How can a small binder grip a surface that mixes exposed aromatic rings with charged, flexible side chains? That is the problem posed by this MmcQ/YjbR family DNA-binding protein from Cellulosilyticum, at a site made mostly of loops. All structures and outcomes here come from computer prediction, and none has been measured in an experiment.

Target sequence: MIPREAIKEFCLTLPGAYLDYPFDEEWQALRIRENHKSFAFIFKHQGKLYVNVKCEPLKAQFLREMYLQIIPGYHMNKKHWNSIVVDEDLSEGLLWQLIKESHELVYPKKKVKKNE

Starting binder, with 63 residues and two helices: QPYTLEEAREEYEEYREDLLARIAVARAENDPRELRILRGMYAEAGEYYEELFEELAEEEAAQ

The two are predicted to dock like this:
């Protein structure tokens, strides 16, 4: 089983990542300094460890059909977010991939100044 | 794929209503921790989508 600390440390290696506790002392929000938006949440619910990640909508639906560990994002906009149950069968590589993809989706895009 | 201001508004409205329904359940079940999380999510959704609306409006005005 992938430990919570390993997941947190992996998230913190991503560009601009910082840890926040916006709701309580248990829900960890992984945010980006550049825009303060969350790309992952790490929390426990009913004795299980979860990671919420943002995902492209069609891929999010596909992943839910393919993996028992992947369900609609708990308390999130379910069109764009999945929850990943961190159990003994979860692929470590899949988890890292999905976190990185969420970070890429949330990371601010280069802006062209409005003046033309 | 371009993501329009109208689409973002519809998604926010759906998500906002889902959160309000979940808040009502948490209140009925006397679950104060869940209620605090849901109210936090409600506030974050409002902030997130307000910023997104501004960005999309700027993009559409530049076209």

Each candidate adds mutations to the running best binder, initially this one, and is compared with it.

Problem: What does E11Q, in the first helix, do?

Solution: It is predicted to diminish binding sharply. The binder's Glu11 forms a salt bridge with target Lys79 and a hydrogen bond with target His80. Glutamine has a similar shape but no charge, and the binder cannot be placed reliably, suggesting that the charge matters.

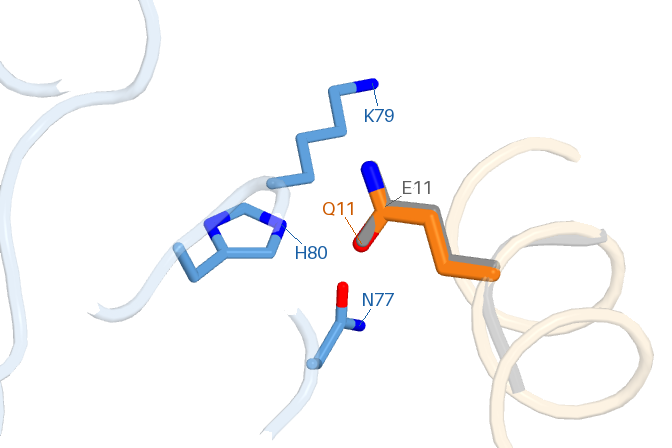
E11Q is overlaid on the earlier pose near target Asn77, Lys79 and His80, with the old side chain gray, the new orange and the target blue. Throughout, dashed lines are the polar contacts of just the one model drawn; only those that persist from model to model count as bonds in the text.

Problem: How does E11K fare?

Solution: The complex is predicted to be greatly destabilized, and the pose is uncertain. Lysine puts a positive charge where target Lys79 had an acidic partner, probably turning attraction into repulsion.

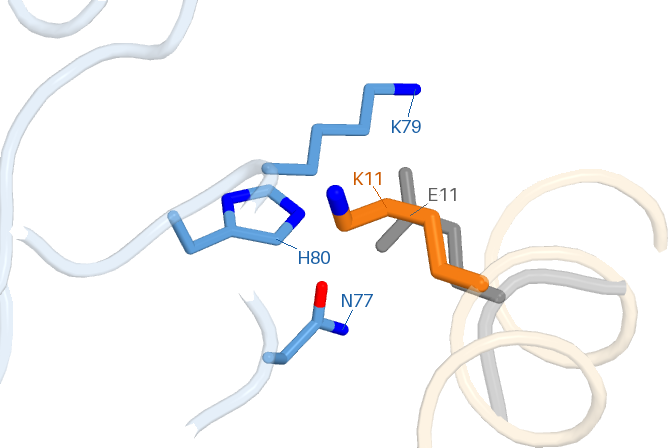
E11K is overlaid on the earlier pose near target Asn77, Lys79 and His80.

Problem: What follows from E11N, R22K and E58R?

Solution: Together they are predicted to diminish binding, and no dependable pose emerges. Binder position 22 stays positive beside target Lys78, and Glu58 had no steady contact to lose. Neutralizing position 11 is the likeliest cause.

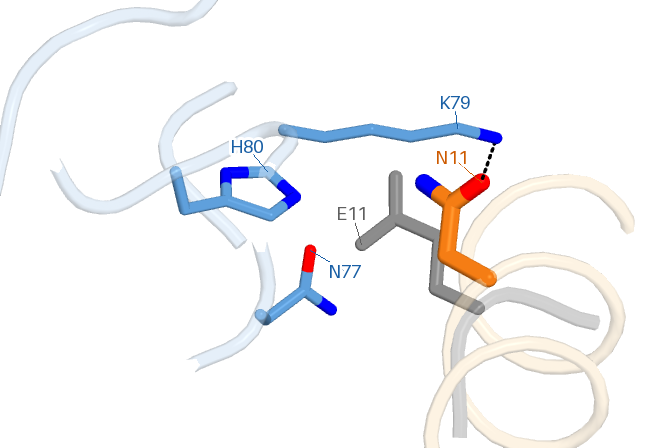
E11N is shown with target Asn77, Lys79 and His80.

Problem: What about E11D, R22E and N30G?

Solution: This candidate is predicted to boost binding and becomes the running best. The binder's shorter Asp11 keeps the salt bridge and hydrogen bond. Its Glu22 replaces a like-charge encounter with a salt bridge to target Lys78, and hydrogen-bonds to target His75. Position 30, in the binder's loop, stays out of contact. The charge reversal is a plausible explanation, though it is not tested alone.

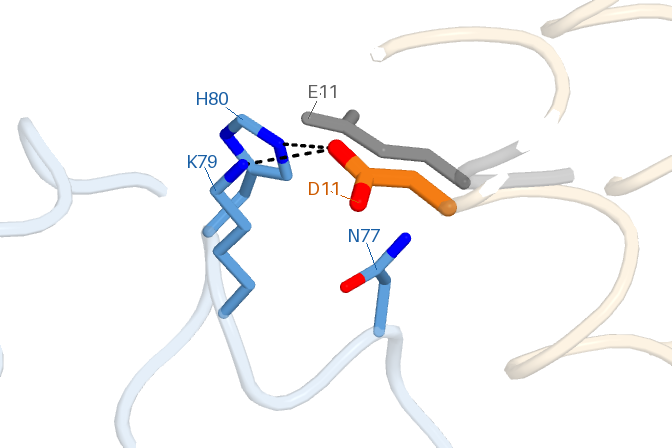
E11D is shown with target Asn77, Lys79 and His80.

Problem: How do Y3I and E34Q affect the complex?

Solution: They are predicted to destabilize it. Near the binder's N-terminus, Ile3 loses the packing of tyrosine against target His80, and Asp11 stops packing against target Lys79. In the second helix, Gln34 keeps the hydrogen bonds to target Tyr74 and His75. The lost ring or the lost charge could be responsible.

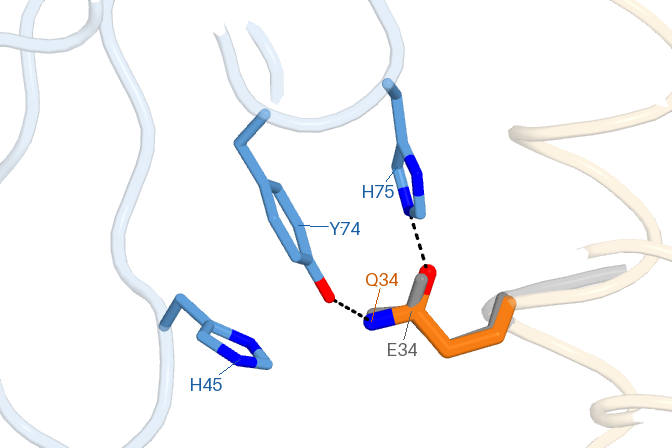
E34Q is shown with target His45, Tyr74 and His75.

Problem: What happens with Y15W, in the first helix?

Solution: Predicted binding diminishes steeply, leaving no trustworthy pose. The binder's Tyr15 hydrogen-bonds to the backbone of target His75 and rests against target Met76 and Asn77. Tryptophan is larger and lacks the hydroxyl, so it probably cannot reproduce that fit.

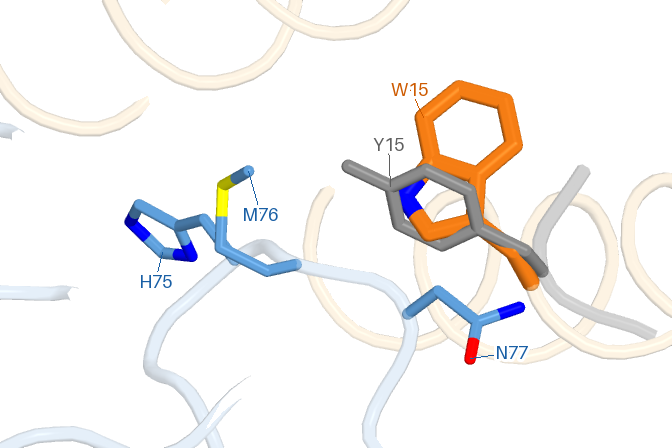
Y15W is shown with target His75, Met76 and Asn77.

Problem: What do D11N, L19M and R33E do together?

Solution: They are predicted to destabilize the complex severely, and its arrangement is unclear. The binder's Leu19 only grazed target His75, but the other mutations remove the charges that pair with target Lys79, Asp24 and Glu26. Glu33 may also repel those acids.

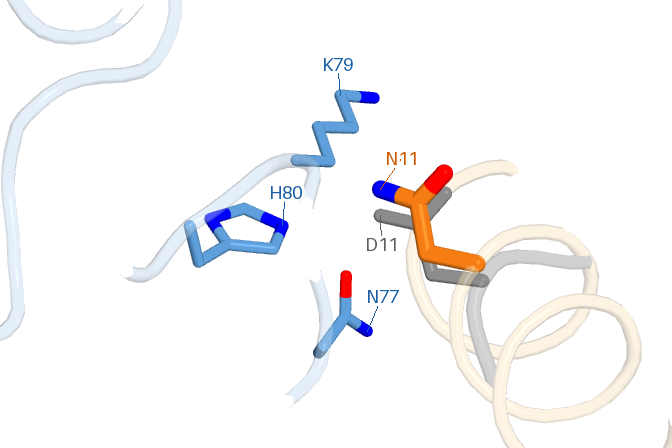
D11N is overlaid on the earlier pose near target Asn77, Lys79 and His80.

Problem: How does G40L, in the second helix, fare?

Solution: It is predicted to diminish binding. Leucine packs against target Phe23, which glycine hardly reached. However, the binder's Arg33, Ile37 and Met41 lose contact with target Glu26, Trp27 and Met76, respectively, as though the added bulk displaces the helix.

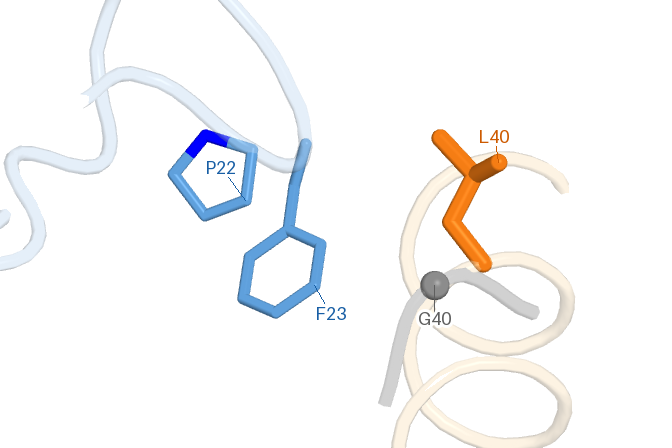
G40L is shown with target Pro22 and Phe23.

Problem: What is the effect of E44T, a turn farther along?

Solution: A large destabilization is predicted. The binder's Glu44 lies against target Phe23 and forms a salt bridge with target Arg31. Threonine does neither, probably because it is short and neutral, and a new hydrogen bond from binder Glu34 to target His45 does not compensate.

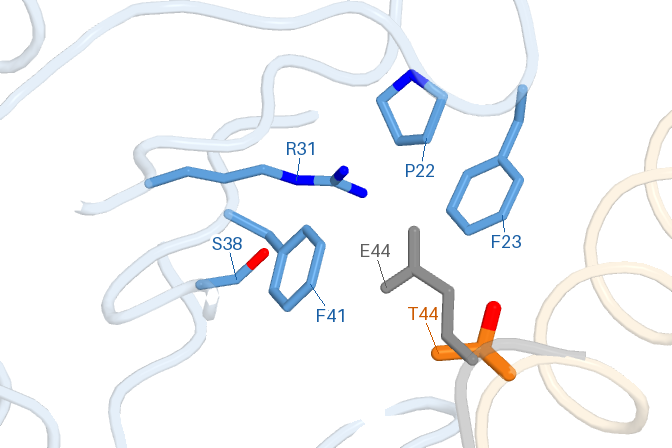
E44T is shown with target Pro22, Phe23, Arg31, Ser38 and Phe41.

Problem: What comes of D11N, M41E and E55Q?

Solution: They are predicted to diminish binding greatly, with no reliable pose. The binder's Met41 nestles among target Phe23, Trp27, Phe41, His75 and Met76, where burying a charge should be costly. Glu55 had no steady contact, but position 11 also loses its acid, so the blame cannot be assigned.

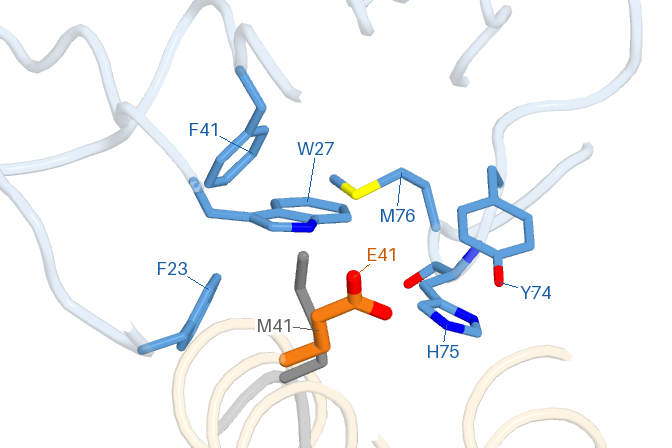
M41E is overlaid on the earlier pose near target Phe23, Trp27, Phe41, Tyr74, His75 and Met76.

Problem: What does Y49S, in the second helix, do?

Solution: It is predicted to destabilize the complex. Serine keeps a hydroxyl but apparently lacks the reach for tyrosine's hydrogen bond to target Asn77. The binder's Glu44 also stops packing against target Phe23.

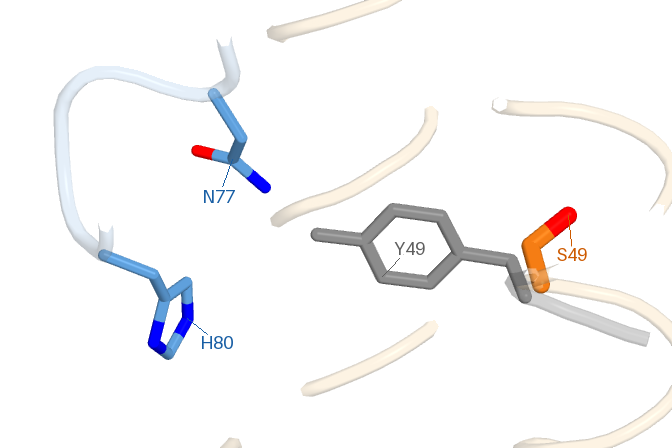
Y49S is shown with target Asn77 and His80.

Problem: How do E34D, Y48E and E51V fare?

Solution: Binding is predicted to diminish. The binder's Asp34 still hydrogen-bonds to target His75 but not Tyr74. Glu48 gives up tyrosine's hydrogen bond to target Lys54 and only brushes target Lys37, while Val51 loses the salt bridge to that same Lys37. Any of these losses could contribute.

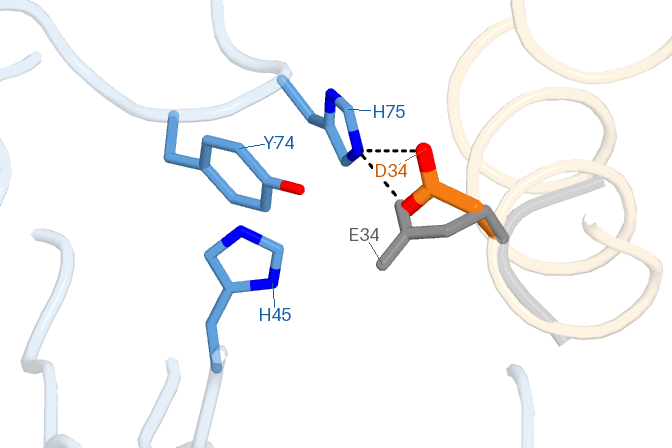
E34D is shown with target His45, Tyr74 and His75.

Problem: What happens with D11P?

Solution: The complex is predicted to be strongly destabilized, and the binder has no settled placement. Proline offers no charge to target Lys79 and may also distort the first helix.

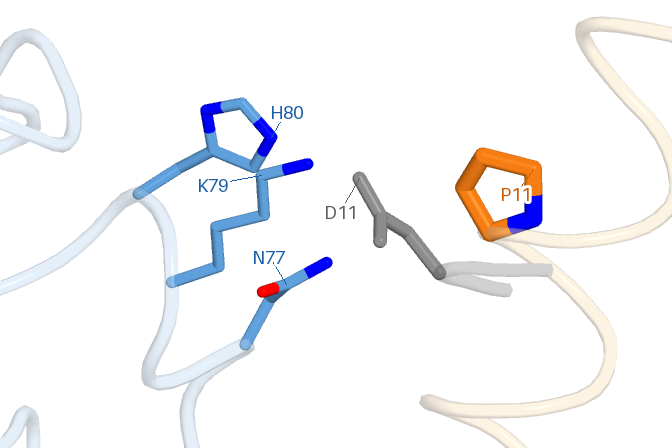
D11P is shown with target Asn77, Lys79 and His80.

Problem: And with E44G?

Solution: It is predicted to diminish binding, though less than threonine does. Glycine loses the contacts with target Phe23 and Arg31. The binder's Arg36 gains a salt bridge to target Asp24, while those to target Glu26 and Lys37 disappear. The contacts do not clearly explain the milder loss.

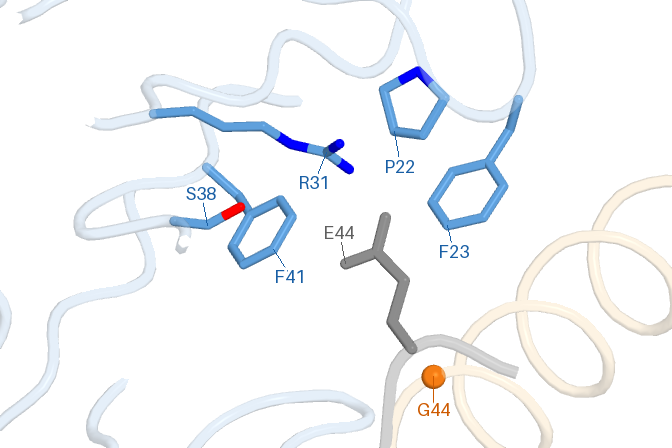
E44G is shown with target Pro22, Phe23, Arg31, Ser38 and Phe41.

Problem: How does M41L affect the complex?

Solution: It is predicted to stabilize it and is carried forward. Leucine keeps packing against target Phe23, Trp27 and His75 but leaves target Phe41 and Met76, and the binder's Glu51 loses its salt bridge. Contacts alone do not explain the gain; leucine's lower flexibility may help.

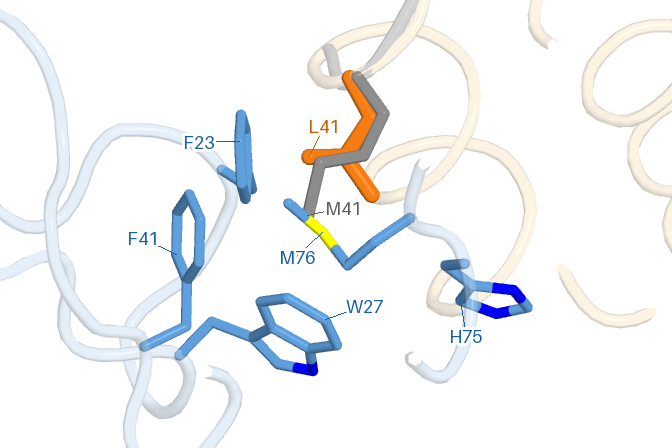
M41L is shown with target Phe23, Trp27, Phe41, His75 and Met76.

Problem: What do E51V and L52T, late in the second helix, do?

Solution: The pair is predicted to boost binding and joins the running best. The binder's Val51 packs against target Lys37, which glutamate now scarcely reached, and Thr52 hydrogen-bonds to it where leucine made no contact. This may suit lysine's hydrocarbon stem and polar tip. Among other shifts, binder Glu55 gains a hydrogen bond to target Asn35.

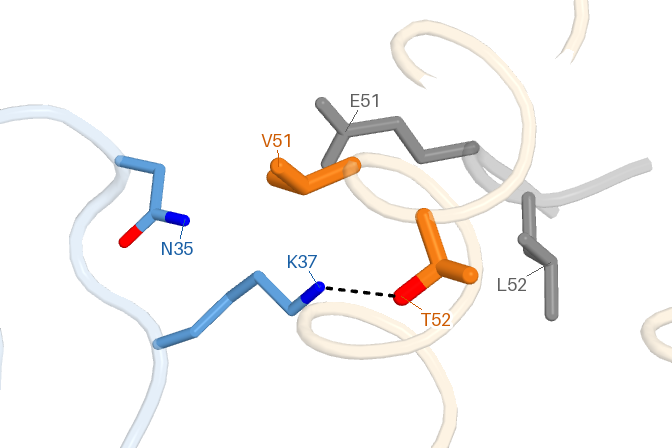
E51V and L52T are shown with target Asn35 and Lys37.

Problem: What follows from A43K, E44L and Y48E?

Solution: They are predicted to stabilize the complex and are kept. The binder's Leu44 retains packing against target Phe23 and Phe41, while Glu48 takes over the salt bridge to target Arg31 and hydrogen bonding to target Ser38. This handover may explain why Y48E fits here, whereas Glu44 already held that role in the earlier attempt. Lys43 makes no steady contact, and binder Glu22 loses its salt bridge to target Lys78.

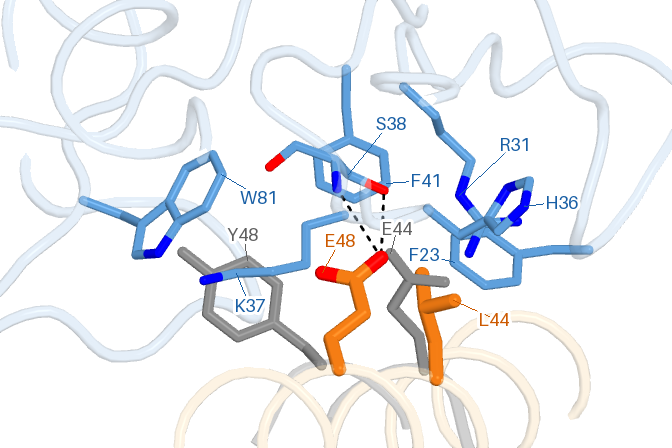
Y48E and E44L are shown with target Phe23, Arg31, His36, Lys37, Ser38, Phe41 and Trp81.

Problem: How do L38F and L44F fare?

Solution: They are predicted to diminish binding sharply. The binder's Phe38 still packs against target His75, and Phe44 adds contacts with target Pro22 and Arg31. Yet hydrogen bonds to target His75, Tyr74 and Asn35 vanish, suggesting that one or both rings crowd the interface.

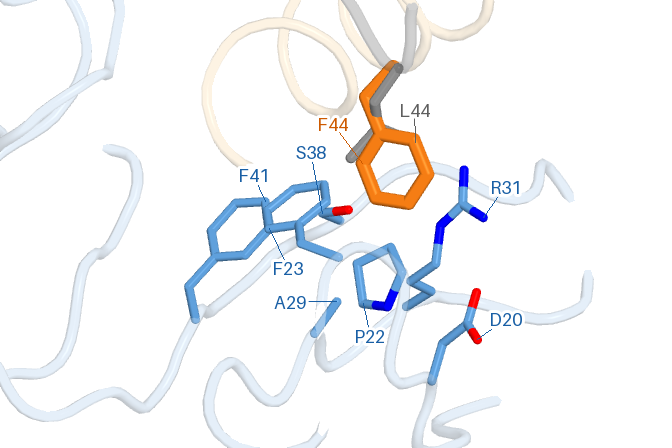
L44F is shown with target Asp20, Pro22, Phe23, Ala29, Arg31, Ser38 and Phe41.

The best design overall carries E11D, R22E, N30G, M41L, A43K, E44L, Y48E, E51V and L52T. It is predicted to bind far better than the start, with a confidently modelled interface.

Final binder: QPYTLEEAREDYEEYREDLLAEIAVARAEGDPRELRILRGLYKLAGEEYEVTFEELAEEEAAQ

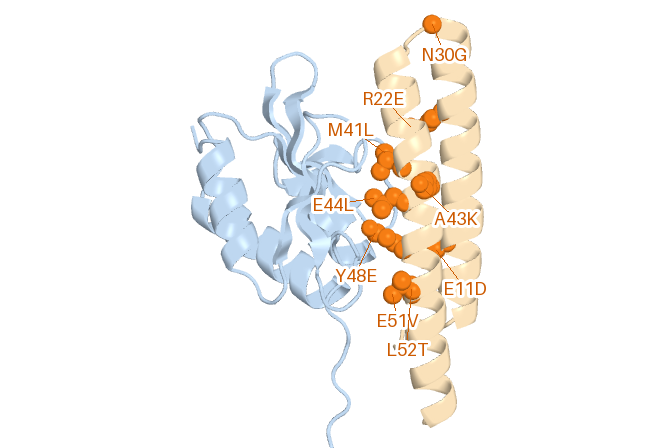
The final complex shows the target in pale blue, the binder in pale orange and the mutated side chains as orange spheres.

What does this target want? The predictions favor an acid at binder position 11 for target Lys79, and tyrosine at 15 against the target's His75 loop. They favor aliphatic side chains at 37, 38, 41 and 44 over target Phe23, Trp27, Phe41 and His75, with an acid at 48 for target Arg31 once 44 is leucine. Around this core, the favored binder keeps Tyr3 and Tyr49, Arg33 for target Asp24 and Glu26, Glu22 and Glu34 for target His75, and Val51, Thr52 and Glu55 for target Lys37. The predictions argue against neutral or positive residues at 11, tryptophan at 15, bulk at 40, short side chains at 44 or 49, and phenylalanines at 38 and 44 together.